Side-chain recognition between a minibinder and archaeal Cgi121

The target was Cgi121, a subunit of the archaeal KEOPS complex. All structures and binding outcomes here came from computational prediction, and none from experiment.

Target sequence: MVKIATIKGSTKAVSIGGFNGVTVNDVDELLRNLKDAIGPAGFQVFNAARIAGWRHLYMAAVNAVGAIEAGSAISRGLSIEVLLYVSCQDQISKALDLVGIGPDTKQLALIVVGDSLSEAAFRKAFDILGKADDSVLALDEKKFREITQVFGVLENELKAVGGERYSALTSLLVEKGALLPLRR

Starting binder sequence: MLELFKLSEEDFLLYFNSIAREAVDLFKETKKPTVKKVFDEQVPIYKKLLGSKYIDKAAEEFYEELEKAKK

Here is the predicted structure of the unmutated complex.
Amino acid sequence: MVKIATIKGSTKAVSIGGFNGVTVNDVDELLRNLKDAIGPAGFQVFNAARIAGWRHLYMAAVNAVGAIEAGSAISRGLSIEVLLYVSCQDQISKALDLVGIGPDTKQLALIVVGDSLSEAAFRKAFDILGKADDSVLALDEKKFREITQVFGVLENELKAVGGERYSALTSLLVEKGALLPLRR
Amino acid sequence: MLELFKLSEEDFLLYFNSIAREAVDLFKETKKPTVKKVFDEQVPIYKKLLGSKYIDKAAEEFYEELEKAKK
Repeated sequence: MVKIATIKGSTKAVSIGGFNGVTVNDVDELLRNLKDAIGPAGFQVFNAARIAGWRHLYMAAVNAVGAIEAGSAISRGLSIEVLLYVSCQDQISKALDLVGIGPDTKQLALIVVGDSLSEAAFRKAFDILGKADDSVLALDEKKFREITQVFGVLENELKAVGGERYSALTSLLVEKGALLPLRR
Repeated sequence: MLELFKLSEEDFLLYFNSIAREAVDLFKETKKPTVKKVFDEQVPIYKKLLGSKYIDKAAEEFYEELEKAKK
């Protein structure tokens, strides 16, 4: 199922889906096909094994849109700005290393950020990616370990947030993204 | 299939409080005014998402801790 939410105070809306069993033969070709299907809206794709869930993606989009609208964006475009906030990185190459798709990607997360909710664009994206699968965006112990490893999340950081551990990880990634401008 | 979704008030408060706590800690450690600037950019974002009442309260607590840390 695809999650759709508005960003209050903005004309932008966010659509988020996870896709299982994806075959990535050529990353550039996949991105080109998705851009043709989605149109002028901003979008990004991620290796879902490195994504803590739809809340992680949604808050990254909130921060990216906020930065663009305030004239304080790190990058020149919405799609790249989303990538930087999702990855908590201020350099595109490092962001792609952490959360980018590649030939080995089996589970893909898609985010679309645009001025309106376009069901037609998502139907075309489904033709490319297959059916949306909510389990792709859920945390489990394997994803938790992989995400903490690649993002360098420390045990004391998780303890400082407290609460349920999957929620704590998500909150930390949202926090690290929100404070990303300090790293410039 | 498409599902309209809204982050809960609890989720937004959790995230804002986590940001505020870390911002206080960073300011205590570094004393850099850029910490306040970056935190100040988050306040209007969360006010739009949640409304002013909850965010004003939590932000006030950050600014109080900031003033204490200047001493």

The 71-residue binder paired its short N-terminal strand with a target strand through backbone hydrogen bonds to target Val2 and Ile4. The following loop rested on the target helix bearing Trp54, Arg55, Tyr58 and Met59. The binder's first helix ran past target Ser171, Glu175 and Ala178, while its second reached target Asn63 and Leu182. Each candidate was compared with the reference, the best design up to that point. Mutations always refer to the binder.

1. Glu3Asp/Leu7Ile altered strand residue Glu3, salt-bridged to target Lys3, and loop residue Leu7, which lay against target Trp54, Arg55, Tyr58 and Met59. The predicted verdict was neutral for binding, and the reference stood. Asp3 lost the salt bridge but kept the strand pairing, and Ile7 retained leucine's partners, which probably sufficed.

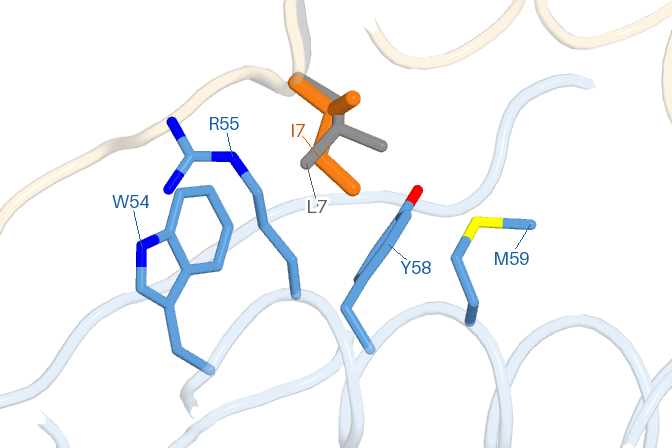
Leu7Ile beside target Trp54, Arg55, Tyr58 and Met59, with the old side chain gray, the new one orange and target residues blue. Dashes in these pictures mark polar contacts in a single prediction; the text counts only contacts that most of the models share.

2. Glu3Asn/Asp11Glu changed Glu3 again, along with first-helix Asp11, the salt-bridge partner of target Arg55. Should this pair be adopted, the model indicated, the target would be held more weakly, so it was dropped. Glu11 kept its bridge, while Asn3 lost the one to target Lys3. Since Asp3 had lost it too without penalty, the contacts did not explain the decline.

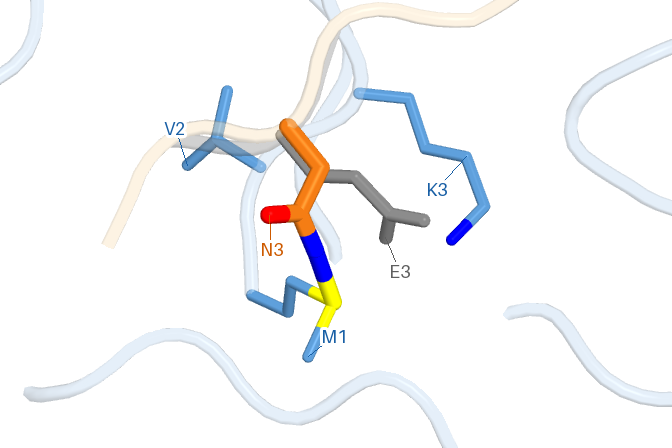
Glu3Asn beside target Met1, Val2 and Lys3.

3. Leu4Val/Leu49Ile replaced strand residue Leu4, which rested on target Ile4, and second-helix Leu49, which grazed target Lys8, Tyr58, Met59 and Val62. The pair was predicted to be a wash and was not kept. Val4 drew back from target Ile4, Ile49 settled against target Lys8, and binder Tyr46 left target Met59. These small exchanges may have cancelled.

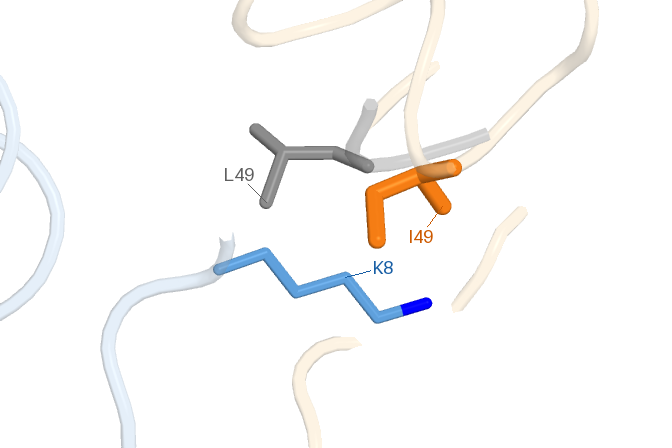
Leu49Ile near target Lys8, with the old binder laid onto the new pose.

4. Ser18Thr/Thr34Lys involved first-helix Ser18, hydrogen-bonded to target Glu175, and second-helix Thr34, which only brushed target Leu182. The model flagged an affinity gain, and this candidate became the reference. Thr18 hydrogen-bonded to target Ser171 instead and nestled against Ser171, Leu172 and Glu175. Lys34 reached the backbone of target Pro181 and lay along Leu182. Threonine's extra methyl and lysine's length both plausibly helped, though their shares could not be separated.

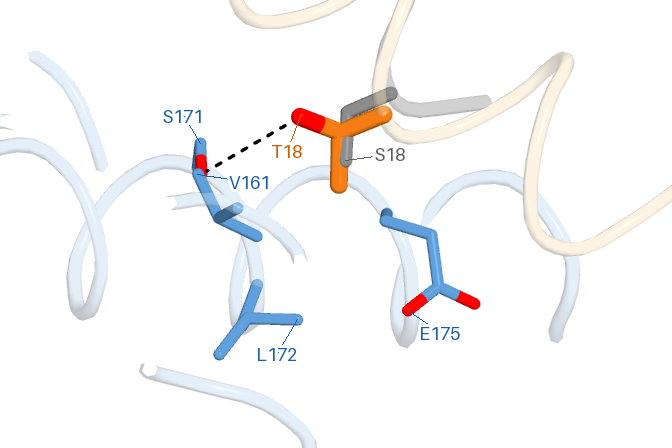
Ser18Thr among target Val161, Ser171, Leu172 and Glu175.

5. Tyr15Leu/Thr18Leu replaced Thr18, with its bond to target Ser171, and nearby Tyr15, which spanned target Arg55, Met59, Thr170, Ser171 and Val174. Predicted binding worsened greatly, and the pair was rejected. No reliable pose emerged, so new contacts could not be assigned. Losing a broad aromatic ring and a hydrogen-bonding hydroxyl together may have unseated the first helix.

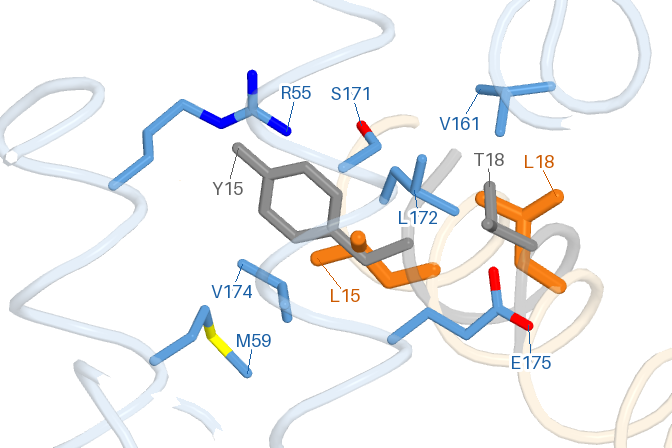
Tyr15Leu/Thr18Leu near target Arg55, Met59, Ser171, Val174 and Glu175.

6. Leu14Glu/Gln42Tyr changed first-helix Leu14, which touched target Ser167 and Ser171, and second-helix Gln42, which hydrogen-bonded to target Asn63 and touched Ala178. In predicted binding this candidate trailed far behind the reference and was discarded. Glu14 found no stable partner. Tyr42 traded the bond to target Asn63 for one to the Ala178 backbone, and Thr18 lost its bond to target Ser171. Either the new charge or the bulky ring could have disturbed the fit.

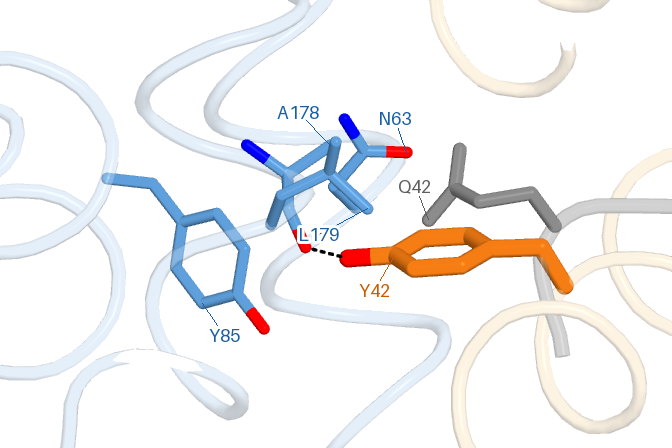
Gln42Tyr near target Asn63, Tyr85, Ala178 and Leu179.

7. Leu2Glu/Ile19Lys put charges in place of strand residue Leu2, which lay on target Val2, Ile4 and Glu119, and first-helix Ile19, which lay on target Glu175 and Ala178. The computed verdict was strongly destabilizing for binding, and the reference stayed. The model could not place this binder with confidence. Burying a charge at either site was probably costly, and Glu2 might also have repelled target Glu119.

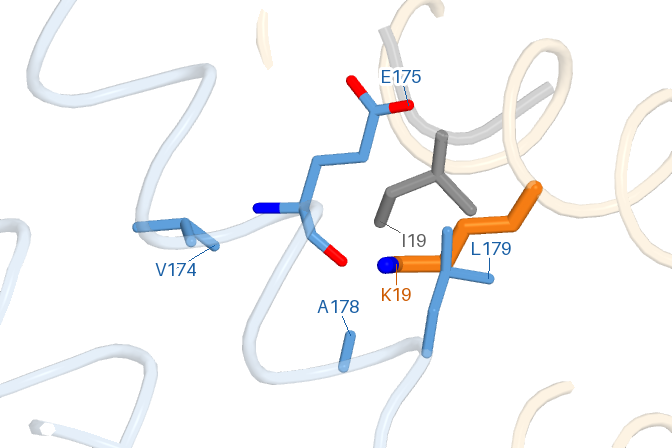
Ile19Lys near target Val174, Glu175, Ala178 and Leu179.

8. Leu4Glu/Lys48Gly replaced Leu4, against target Ile4, and second-helix Lys48, which skimmed target Lys8 and Gly9. With these mutations the target was expected to be held about equally tightly, and they were set aside. Glu4 scarcely met target Ile4, the Gly48 backbone hydrogen-bonded to target Lys8, and binder Phe5 gained contact with target Ile4, Ala5 and Tyr58. As with valine, leucine's packing at position 4 appeared dispensable.

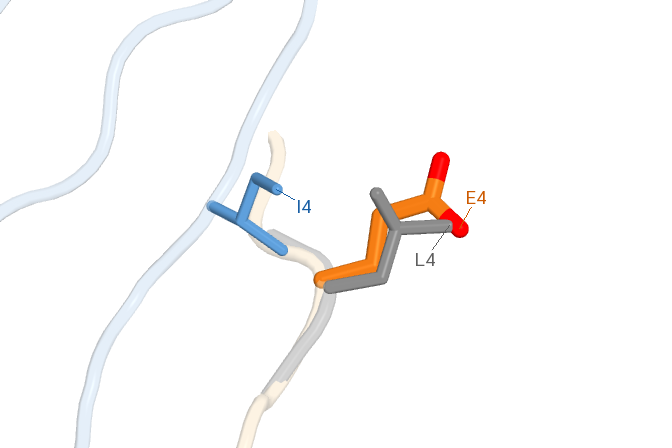
Leu4Glu beside target Ile4.

9. Glu3Gln/Leu7Ala removed the charge facing target Lys3 and Asp134 and shortened the loop side chain lying on target Trp54, Arg55, Tyr58 and Met59. The prediction was another wash, leaving the reference unchanged. Gln3 preserved the strand pairing, while Ala7 only grazed target Trp54 and Arg55. Binder Phe12 gained contact with target Tyr58, perhaps offsetting the lost bulk.

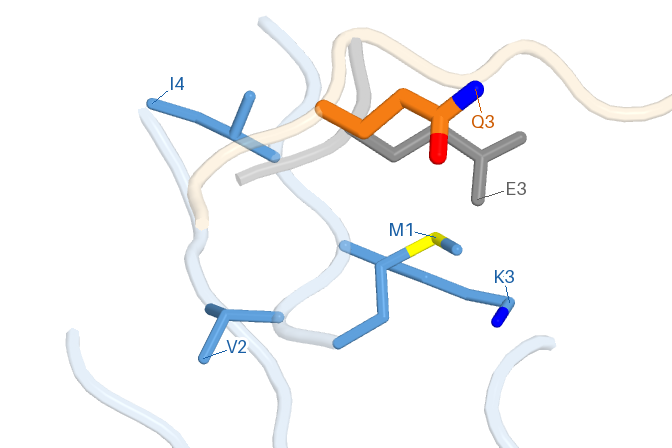
Glu3Gln beside target Met1, Val2, Lys3 and Ile4.

10. Glu22Leu/Lys48Glu altered first-helix Glu22, which touched target Leu179 and sat near the like charge of target Glu175, and Lys48, at the fringe by target Lys8. The model flagged an affinity loss, and neither was retained. Leu22 met target Leu172, Glu175, Lys176 and Leu179, and Glu48 touched target Lys8. However, Tyr15, Ile19 and Val38 lost target Thr170, Ala178 and Pro181, respectively. Local gains apparently came at the expense of neighboring contacts.

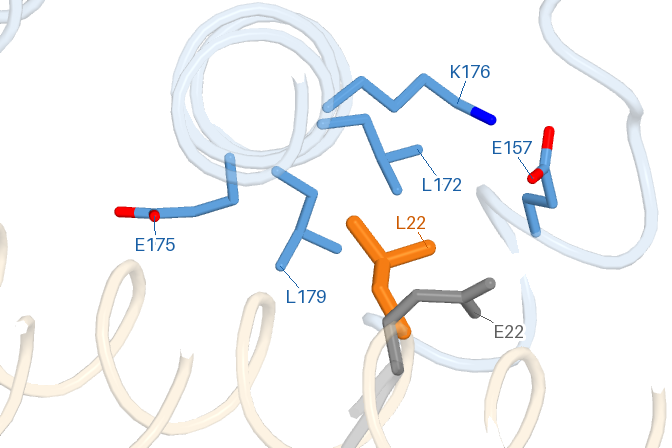
Glu22Leu among target Glu157, Leu172, Glu175, Lys176 and Leu179.

11. Glu3Asp/Leu7Pro revisited Glu3, paired with the target strand, and Leu7, on the target's Trp54 helix. Predicted binding held steady, so the reference remained. Asp3 now hydrogen-bonded to target Thr6 rather than Val2 and Ile4, and Pro7 kept contact with target Trp54 and Tyr58. The N-terminal segment seemed able to settle in more than one way.

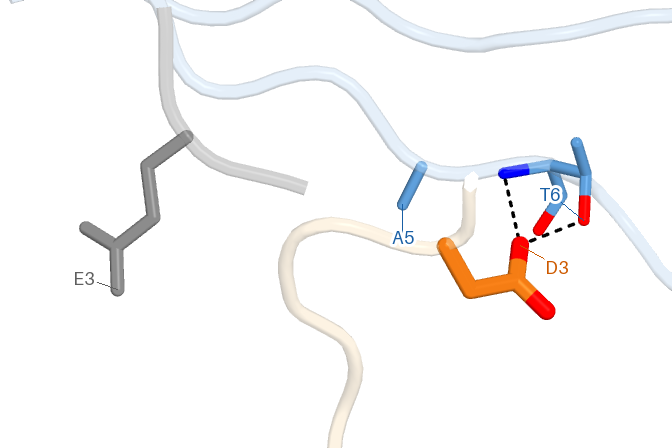
Glu3Asp near target Ala5 and Thr6, with the old binder laid onto the new pose.

12. Leu14Val/Tyr15Phe trimmed Leu14, on target Ser167 and Ser171, and removed the hydroxyl from Tyr15, which stretched from target Arg55 to Val174. Modelled binding fell far short of the reference, and the pair was dropped. Phe15 kept tyrosine's partners, but Val14 hardly reached target Ser171, and Thr18 lost both its bond to that serine and its contact with target Leu172. Either small deletion may have loosened the helix's seating.

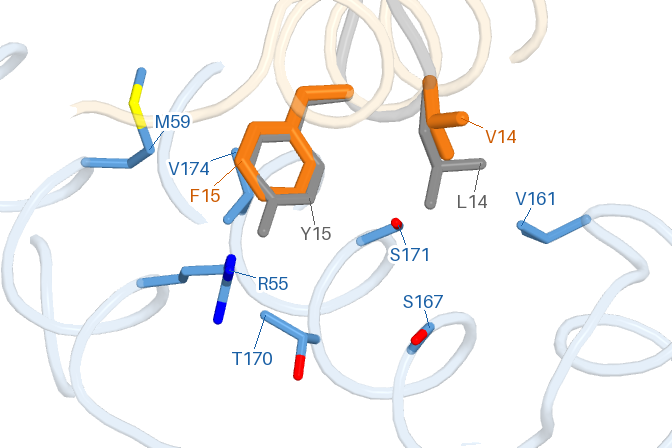
Leu14Val/Tyr15Phe near target Arg55, Met59, Ser167, Thr170, Ser171 and Val174.

13. Asp11Glu/Glu22Lys lengthened the acid bridging to target Arg55 and reversed the charge beside target Glu175. The predicted verdict was stabilizing for binding, and this candidate became the reference. Glu11 kept the salt bridge and also lay against the arginine. Lys22 still touched target Glu175 and Leu179, without a salt bridge. Unlike leucine in candidate 10, it offered a complementary charge, a plausible benefit. Neither mutation was tested alone, however, and Glu11 had also appeared in the unfavorable candidate 2.

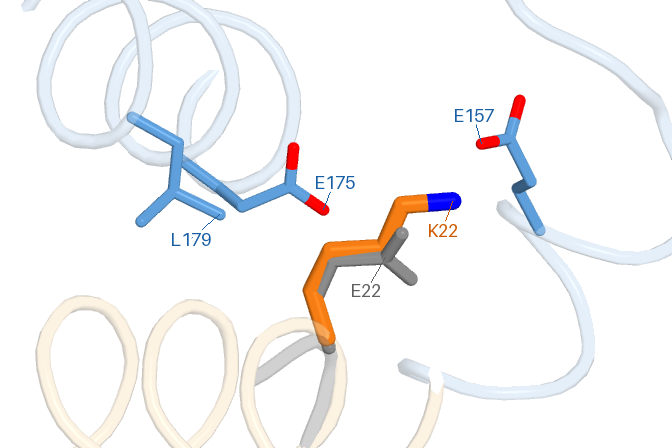
Glu22Lys near target Glu157, Glu175 and Leu179.

14. Glu3Asp/Phe5Leu shortened Glu3, bridged to target Lys3, and replaced loop residue Phe5, which touched target Lys3, Ile4, Ala5, Trp54 and Tyr58. The target was predicted to be held about as tightly as before, and the pair was not adopted. Asp3 lost the bridge and Leu5 lost target Ala5 and Tyr58, but both kept their backbone hydrogen bonds, which probably preserved the fit.

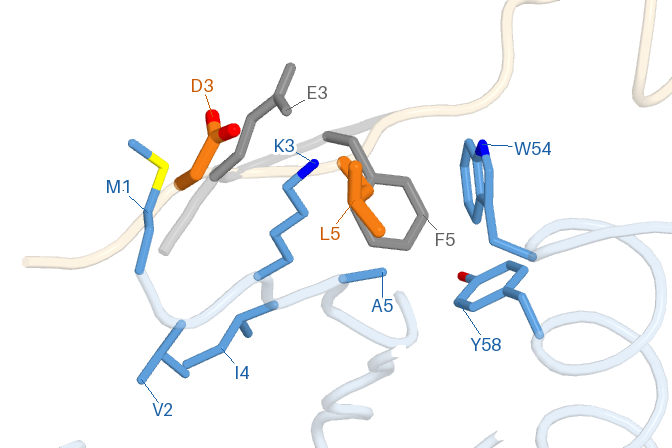
Glu3Asp/Phe5Leu beside target Met1, Val2, Lys3, Ile4, Ala5, Trp54 and Tyr58.

15. Leu4Gly/Tyr15Gln removed the side chain resting on target Ile4 and the ring covering target Met59, Thr170, Ser171 and Val174. The model judged this a setback, and the reference stood. Gln15 hydrogen-bonded to target Arg55 but abandoned Met59 and Thr170. Gly4 made only slight contact, and the backbone pairing with target Val2 disappeared. Glycine's flexibility may have frayed the strand, while glutamine covered less surface than tyrosine.

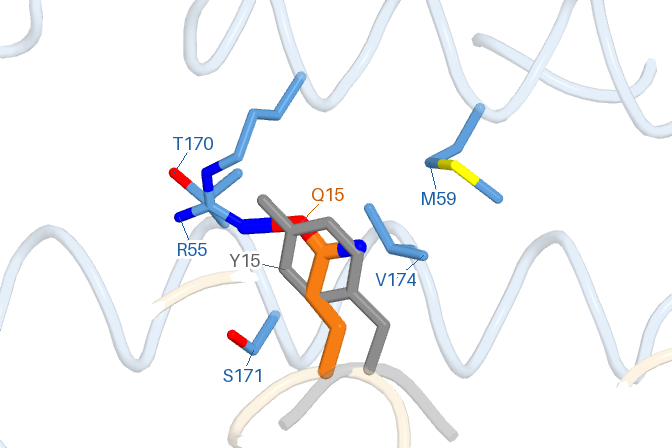
Tyr15Gln near target Arg55, Met59, Thr170, Ser171 and Val174.

Candidate 13 was the overall best, carrying Asp11Glu/Ser18Thr/Glu22Lys/Thr34Lys. Its predicted binding was far better than that of the starting design, and its modelled interface was confidently placed. In it, binder Lys34 hydrogen-bonded to the backbone of target Pro181 and Arg184, and binder Glu41 formed a salt bridge with Arg184.

Final binder sequence: MLELFKLSEEEFLLYFNTIARKAVDLFKETKKPKVKKVFDEQVPIYKKLLGSKYIDKAAEEFYEELEKAKK

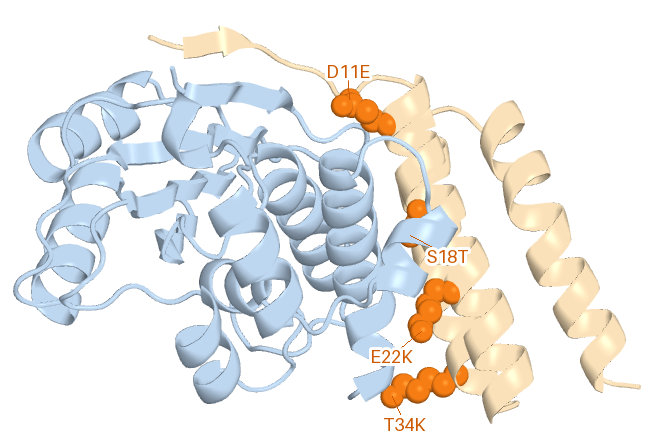
The final complex, with the target pale blue, the binder pale orange and side chains differing from the start as orange spheres.

Because mutations came in pairs, individual preferences remained inferences. The predictions favored a closely fitted first helix in the binder: leucine at 14, tyrosine at 15 spanning target Met59 to Val174, threonine at 18 bonded to target Ser171, and isoleucine at 19 against target Ala178. Around this core they favored an acid at 11 for target Arg55, lysine at 22 beside target Glu175, lysine at 34 reaching the target's C-terminal backbone, and glutamine at 42 for target Asn63. The binder's N-terminal strand fared best with nonpolar Leu2 and without glycine at 4, while positions 3, 4, 5 and 7 accepted several alternatives. The changes to avoid, on these predictions, were charges at 2, 14 or 19, any replacement of Tyr15, a shorter side chain at 14, and greater bulk at 18 or 42.